# Nanobody Design Against Ribosomal Protein uL10

The target is large ribosomal subunit protein uL10, from a bacterium of the candidate phyla.

Target sequence: MPKTKAQKAQQIEELAGKLSSSKAAVVAEFSALTMADLDNIRKKARDGQVSFRVVKNTLLTKAAQQAGVKDFDVSKIARQLLMATGDDEIAVSKLVYQFAQGSADRVKVYSGIIDRQVVPIDMIIQLAQLPSREELLAKVVGSLSAPISGFVRALGWPLQGFYNIVKALRESRA

Starting nanobody: QVQLVESGGGLVQPGRSLRLSCAASGYTSPFILMAWYRQAPGKQRELVASILFSGSTDYADSVKGRFTISRDNGKNTVYLQMNSLKPEDTAVYYCNVNYKAYWGQGTQVTVSS

Predicted starting complex, target first:
């Protein structure tokens, strides 16, 4: 049943509120998810204090504009969208990325929004690969020997992408 | 090859302040995570503070309110402002980027009368 004008306006306001009040949002496109799939990610979202919902692309586009998120328009995406939000950008990124990795291509990370600025997918992937905040705070790193890491791992970050991220974040703070 | 150089350590009296710096050289890419760890004699290395590229920070409970981490993404440099230093803060302080990937040589901080 199509939503009334008042119902659409309420959903836009709710989505804009989540975008404005959250440190991070990750948007993914999906198809062919079952209720069991959705229940599974909802359970994991609750455990991680991450808000999760299926969102309408045109409403999310309007909500992002209302929240002051520039250069975010998903109105022309044909697949269905989901959005995860929260104050821990590592937890939000892990939830969606891990769900996508286990989905047999039914879920694909589309975009990330951090501090109301759109960020590249590569940043979301890298955030998802970090240890959780609890692990970072609890982890005791033993040995006096510094870990030796390969030259190639340090160069695996795309230089152009990082420069663009730095520039975008600096402009957003002004 | 990434090199991390810490500076700013030293011997100070309790209640005083120090500011540590860590500059990454060899590459111009900003790192997603930069952090300070410390290791006191006879203890294991522990996280003091971390900062993400976005500016999001976390602190060990023992330093909250006294220490402030910050970063300059344009210079690939992370800072640790250490105020109200206590003898318990005595340790070698290590700069770290991208969790376990790269470590500095360490800089000694000694807080003593």
């Amino acid at each position: 049943m199509p939503k009334t004008k008042a119902q659409k306006a309420q959903q836009i306001e709710e989505l804009a509120g989540k975008l404005s009040s959250s440190k991070a949002a990750v948007v993914a496109e999906f198809s062919a998810l079952t209720m069991a799939d959705l229940d599974n990610i909802r359970k994991k979202a609750r455990d991680g204090q991450v808000s999760f919902r299926v969102v309408k692309n045109t409403l999310l586009t309007k909500a992002a504009q209302q929240a002051g998120v520039k250069d975010f328009d998903v109105s022309k995406i044909a697949r269905q969208l989901l959005m995860a939000t929260g104050d821990d950008e590592i937890a939000v990124s892990k939830l969606v990325y891990q769900f996508a990795q286990g989905s047999a291509d039914r879920v694909k990370v589309y975009s990330g929004i951090i501090d109301r600025q759109v960020v590249p997918i590569d940043m979301i992937i890298q955030l998802a690969q970090l240890p959780s905040r609890e692990e970072l705070l609890a982890k005791v790193v033993g040995s006096l020997s510094a870990p030796i890491s390969g030259f190639v791992r340090a160069l695996g970050w795309p230089l152009q992408g990082f420069y663009n991220i730095v520039k975008a974040l600096r402009e957003s703070r002004a | 090859q990434v090199q991390l150089v810490e500076s700013g350590g030293g011997l100070v009296q309790p209640g005083r302040s120090l500011r540590l710096s860590c500059a990454a050289s060899g590459y111009t890419s900003p790192f997603i995570l930069m952090a300070w760890y410390r290791q006191a004699p006879g203890k294991q290395r522990e996280l003091v503070a971390s900062i993400l590229f976005s500016g999001s920070t976390d602190y060990a409970d023992s330093v909250k309110g006294r220490f402030t981490i910050s970063r300059d993404n344009g210079k690939n440099t992370v800072y640790l402002q250490m105020n109200s230093l206590k003898p318990e803060d005595t340790a070698v302080y290590y700069c770290n980027v991208n969790y376990k990937a790269y470590w500095g040589q360490g800089t000694q901080v000694t807080v003593s009368s």

The site is a largely hydrophobic surface with charged residues around it. The nanobody's CDR1 and CDR2 loops cover the target's Met123, Leu127 and Leu130, while CDR3 and the framework lie against its Pro131, Leu136, Leu137, Val140 and Val141. CDR2 also makes polar contacts with the target's Lys23, Glu89 and Arg133. Residues are numbered sequentially along each chain, not by an antibody scheme.

All structures and effects described here come from computation, and none has been measured experimentally. Each variant is built on, and compared with, the best design so far, called the incumbent.

## CDR3 and the flanks of CDR2

The first variant changes two CDR3 residues, Asn98 to Leu and Ala101 to Asp. Neither original residue is in steady contact with the target. The pair is expected to hurt, and the starting design stays. The variant has no reliable binding pose, so there are no new contacts to interpret, and this comparison cannot separate the two edits.

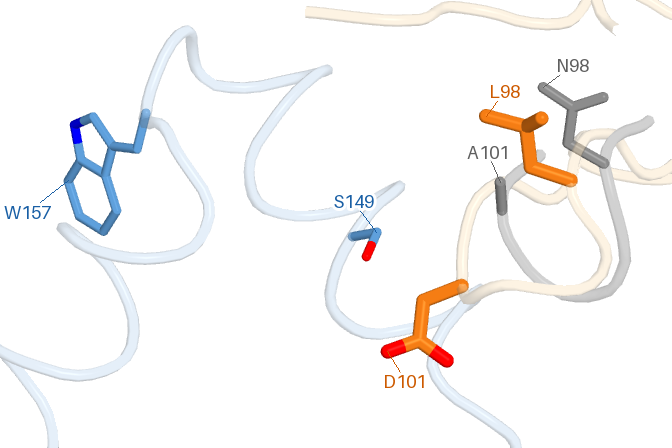
Asn98 to Leu and Ala101 to Asp with the target's Ser149 and Trp157, showing old side chains in gray, new ones in orange and target residues in blue. These views use one predicted model apiece and draw its polar contacts as dashes; some don't hold up in repeat predictions, and the text doesn't count them.

In CDR2, the next variant combines Phe53 to Tyr with Asp58 to Lys. Phe53 rests on the target's Met123, while Asp58 forms a salt bridge with its Arg133 and touches its Leu137. This variant underperforms badly in silico and is set aside. Again no dependable pose emerges. Lysine would put a positive charge beside the target's arginine, and tyrosine would bring a hydroxyl into a nonpolar contact. Either could be responsible.

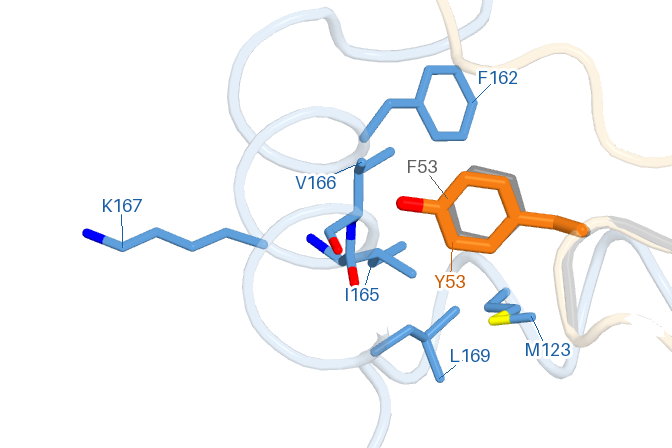
Phe53 to Tyr, laid onto the incumbent's pose, with target residues including Met123, Phe162 and Val166.

Ala101 to Asp is now made alone, replacing a small side chain that has no regular partner on the target. The edit is expected to enhance affinity greatly, and this variant becomes the incumbent. The pose shifts, Asp101 lies against the target's Leu144, and the binder's Leu52 loses touch with the target's Ile90. An aspartate against a leucine hardly explains so large a gain, which may instead reflect how CDR3 is seated. The result also suggests that Leu98 was the liability in the first variant.

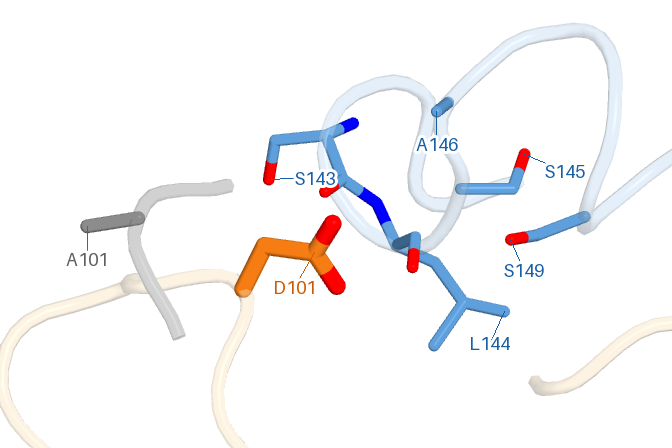
Ala101 to Asp beside the target's Ser143, Leu144, Ser145 and Ala146.

## The hydrophobic center and CDR3

Leu33 in CDR1 sits against the target's Leu130 and Leu136. Changing Leu33 to Ile is expected to reduce affinity sharply, so leucine stays. The nanobody adopts a different pose, in which Ile33 only grazes the target's Leu130. The two side chains are isomers, but isoleucine branches at the β-carbon, next to the backbone. The position therefore seems to depend on shape as well as hydrophobicity.

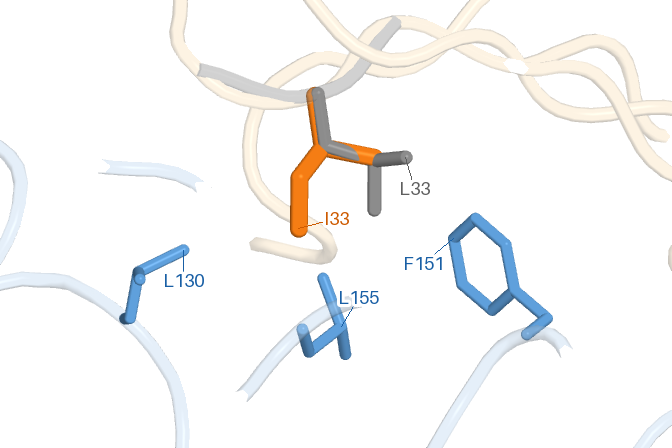
Leu33 to Ile, with the old binder laid onto the new pose, near the target's Leu130, Phe151 and Leu155.

Another variant pairs Asn98 to Gly with Asp101 to Ala. In the incumbent, Asn98 brushes the target's Gln126 and Leu130, and Asp101 contacts its Leu144. Together the edits are expected to hurt considerably, and neither is kept. The nanobody cannot be placed with confidence. Undoing the earlier gain at position 101 may be explanation enough, although glycine could also loosen the loop.

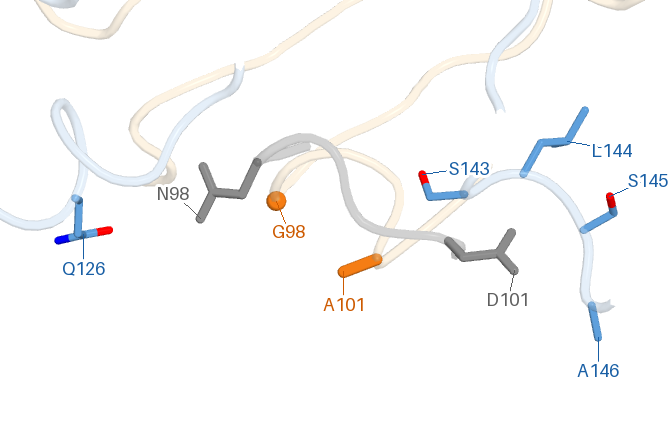
Asn98 to Gly and Asp101 to Ala, laid onto the incumbent's pose, with the target's Gln126 and Ser143 through Ala146.

Leu52 in CDR2 lies against the target's Glu89 and Leu127. A variant changing Leu52 to Ile underperforms the incumbent in silico and is dropped. In a shifted pose, Ile52 keeps the target's Leu127 but trades Glu89 for Ile90, and the binder's Ile32 comes away from the target's Leu130. Moving the branch point probably alters the fit enough to disturb neighboring CDR1.

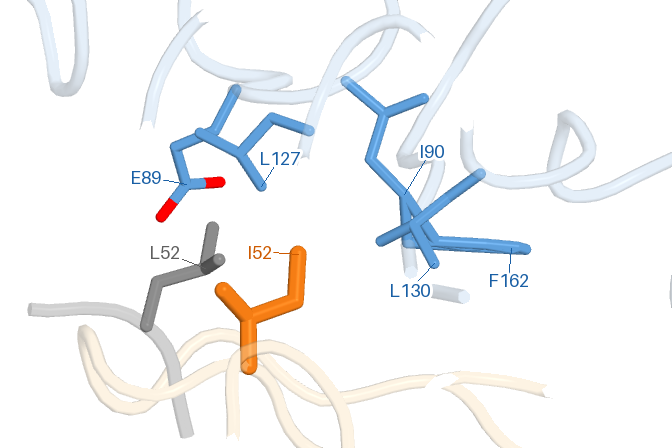
Leu52 to Ile among the target's Glu89, Ile90, Leu127 and Leu130.

Phe53 to Pro comes next, together with Asp101 to Asn. The Phe53 ring now spans the target's Ile114, Met123 and Leu127, and Asp101 still meets its Leu144. A large loss of affinity is expected, which leaves the incumbent in place. No credible pose is found. Proline removes a broad nonpolar surface and constrains the backbone, while asparagine keeps aspartate's size without its charge. Their separate costs are unknown.

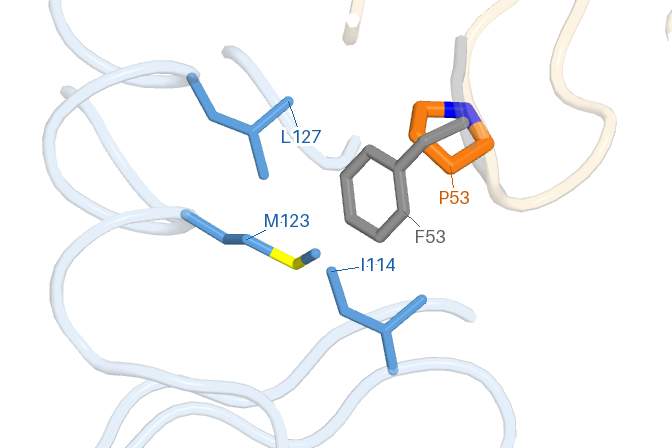
Phe53 to Pro, laid onto the incumbent's pose, facing the target's Ile114, Met123 and Leu127.

The single edit Asp101 to Glu keeps the charge but lengthens the side chain that touches the target's Leu144. It is expected to hurt, and aspartate is retained. The pose shifts, leaving Glu101 without a lasting target contact. Negative charge alone is evidently insufficient, and the shorter reach of aspartate may suit the loop better.

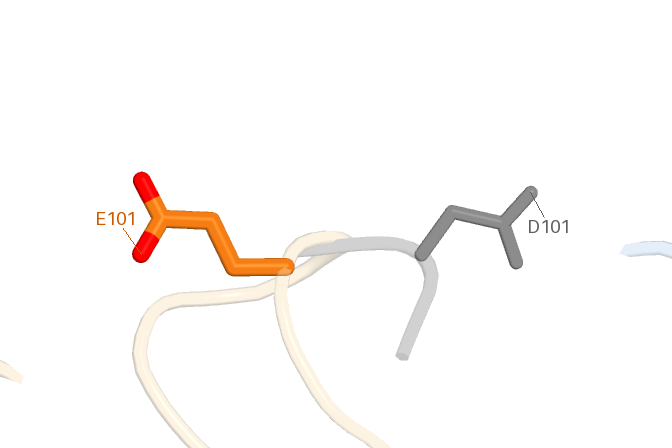
Asp101 to Glu, with the old binder laid onto the new pose and no target residue close enough to be drawn.

## The polar rim and CDR3

Two edits on different loops follow, Pro30 to Arg in CDR1 and Asp58 to Gln in CDR2. Pro30 has no consistent target contact, whereas Asp58 lies against the target's Arg133 and forms a salt bridge with it. The variant outperforms the incumbent in silico, and both edits are carried forward.

Arg30 forms a salt bridge with the target's Asp122 and lies along its Met123. Gln58 gives up the salt bridge to the target's Arg133, but hydrogen-bonds to that residue's backbone and rests against both it and Leu137. As the pose shifts, the binder's Tyr99 gains the target's Val141, and Ile32 loses contact with the target's Leu130. Both new side chains can combine a polar bond with packing, so either or both may supply the gain.

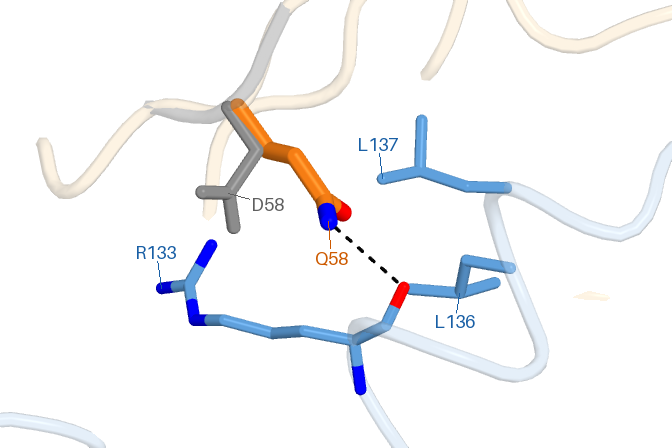
Asp58 to Gln, with the old binder laid onto the new pose, beside the target's Arg133, Leu136 and Leu137.

In the new incumbent, Asp101 only skims the target's Gly142 and Ser143. The next variant returns Asp101 to Ala and changes nothing else. This is expected to reduce affinity severely, so the aspartate remains. Without it, the complex has no well-defined pose. Such faint contacts do not explain the effect, which may be indirect, perhaps through the conformation of CDR3.

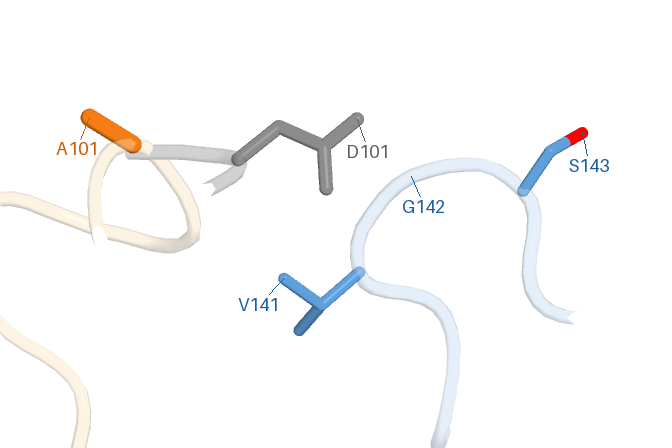
Asp101 to Ala, laid onto the incumbent's pose, near the target's Val141, Gly142 and Ser143.

Ser54 to Thr is then combined with Tyr99 to Met. Ser54 hydrogen-bonds to the target's Glu89, and Tyr99 covers its Pro131, Leu136 and Val141. In silico the combination underperforms, and it is not adopted. In the shifted pose, Thr54 keeps the bond to the target's Glu89, adds a backbone hydrogen bond with its Lys23 and touches its Ile114. Met99 retains the target's Pro131 and Leu136 but exchanges Val141 for Lys139. Losing the aromatic ring may outweigh the added contacts, though neither edit is tested alone.

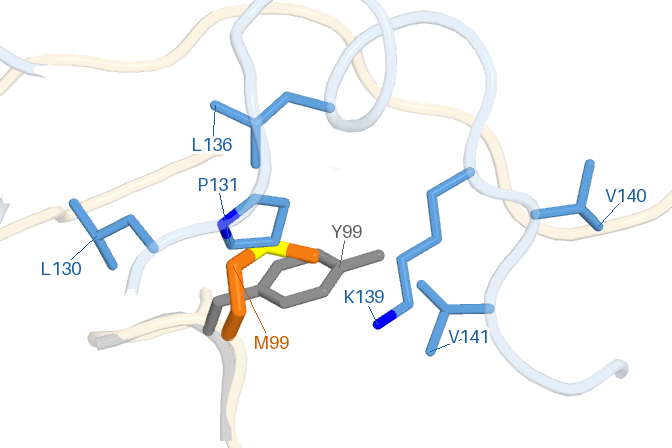
Tyr99 to Met with target residues including Pro131, Leu136, Lys139 and Val141.

A further variant makes the edits Arg30 to Pro and Gln58 to Asn. Arg30 engages the target's Asp122 and Met123, and Gln58 its Arg133 and Leu137. The pair is expected to hurt substantially, and the incumbent stands. The pose shifts, and Pro30 finds no steady partner, while Asn58 reproduces the contacts of glutamine. This points to the loss of Arg30 as the likelier cause, although a cost from the shorter amide cannot be excluded.

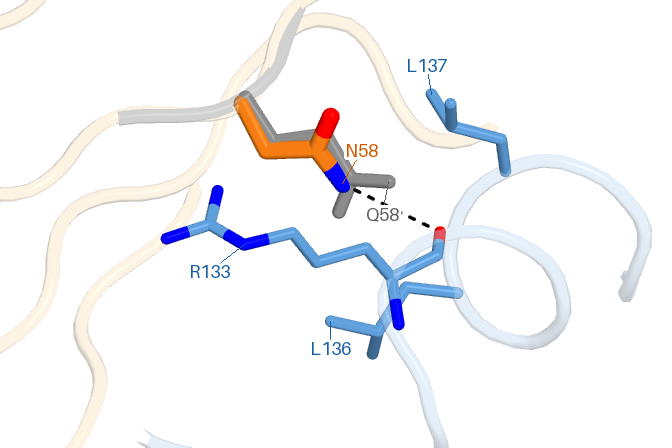
Gln58 to Asn, with the old binder laid onto the new pose, beside the target's Arg133, Leu136 and Leu137.

## The surface from Glu89 to Leu137 of the target

Leu33 to Tyr is paired with Leu52 to Ile. Leu33 contacts the target's Leu130 and Leu136, and Leu52 its Glu89 and Leu127. The variant underperforms by a wide margin in silico, so both leucines stay. Tyr33 reaches the same partners, but Ile52 keeps only the target's Glu89. The pose shifts, and the binder's Tyr99 and Trp103 both lose the target's Val141. Ile52 was already unfavorable alone, and the bulkier tyrosine may add to the problem by pushing the surfaces apart.

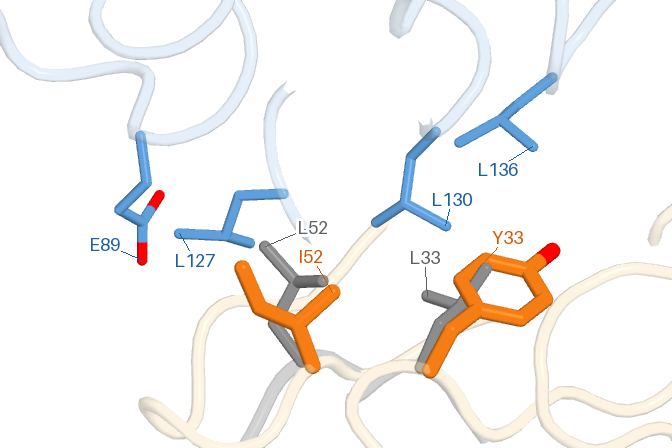
Leu33 to Tyr and Leu52 to Ile, with the old binder laid onto the new pose, among the target's Glu89, Leu127, Leu130 and Leu136.

Leu52 to Trp and Ser56 to Asn change two residues that meet the target's Glu89. Leu52 lies against it and the target's Leu127, while Ser56 hydrogen-bonds to it. Affinity is expected to fall steeply, and the edits are discarded. The nanobody takes a different pose, with Trp52 on the target's Leu130 and Asn56 out of steady contact. The indole may be too large for the space that leucine fills, and the lost hydrogen bond may contribute.

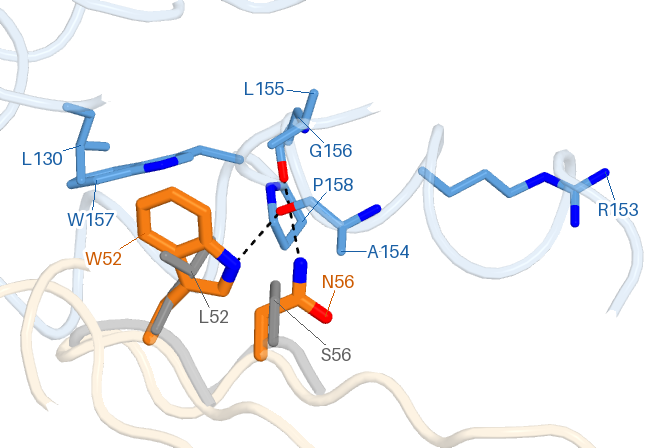
Leu52 to Trp and Ser56 to Asn, with the old binder laid onto the new pose, near the target's Leu130 and Arg153 through Pro158.

Ser56 to Ile is tried with Gln58 to Arg. Ser56 bonds to the target's Glu89, and Gln58 bonds to the backbone of its Arg133 while touching that residue and Leu137. These edits are expected to hurt greatly and are not kept. No pose can be assigned with confidence. Isoleucine has no hydroxyl to offer the glutamate, and arginine, like the earlier lysine, would face a like charge. Both explanations are plausible, but neither is isolated.

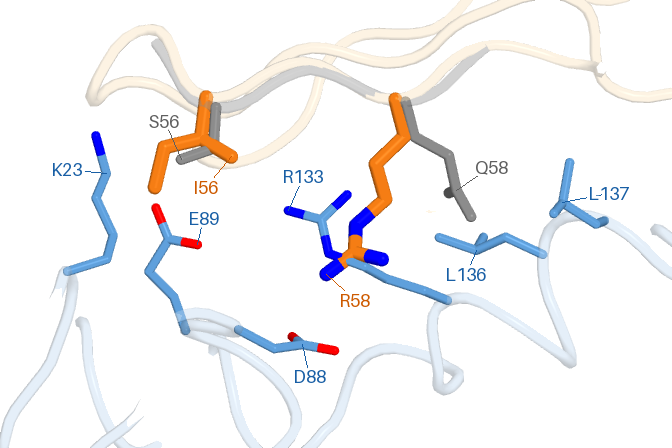
Ser56 to Ile and Gln58 to Arg, laid onto the incumbent's pose, with target residues including Lys23, Glu89, Arg133 and Leu137.

## What the target favors

The best design overall carries Pro30 to Arg, Asp58 to Gln and Ala101 to Asp. It far outperforms the starting nanobody in silico, and its interface is predicted with confidence.

Final sequence: QVQLVESGGGLVQPGRSLRLSCAASGYTSRFILMAWYRQAPGKQRELVASILFSGSTQYADSVKGRFTISRDNGKNTVYLQMNSLKPEDTAVYYCNVNYKDYWGQGTQVTVSS

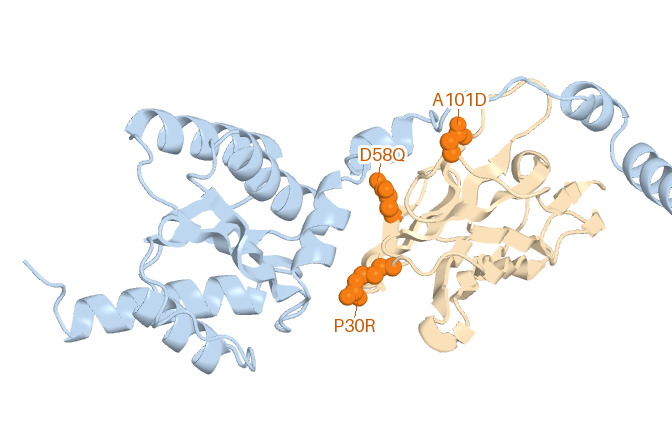
The final complex, with the target in pale blue, the binder in pale orange and the side chains that differ from the start as orange spheres.

The predictions favor a closely fitted hydrophobic center. The binder's Leu33 meets the target's Leu130 and Leu136, while Ile32, Leu52 and Phe53 together cover the surface around the target's Met123 and Leu127. Leucine is preferred at 33 and 52, where isoleucine alone is expected to hurt and pairs of edits that introduce aromatic residues fare poorly. The binder's Tyr99 and its framework residues Tyr37, Leu47 and Trp103 extend the packing across the target's Pro131, Leu136, Leu137 and Val141.

At the rim, the predictions favor arginine at binder position 30 facing the target's Asp122, small hydroxyl side chains at 54 and 56 for its Glu89, and glutamine at 58 beside its Arg133. These preferences, like those for Phe53 and Tyr99, rest on paired edits and are less certain. The same caution applies to avoiding a positive charge at 58 or replacing Asn98.

The clearest single preference is for aspartate at binder position 101. It makes no steady target contact in the final model, yet both alanine and glutamate there are expected to reduce affinity. A design for this site should keep it, along with the two leucines, and avoid assuming that a chemically similar residue will serve as well.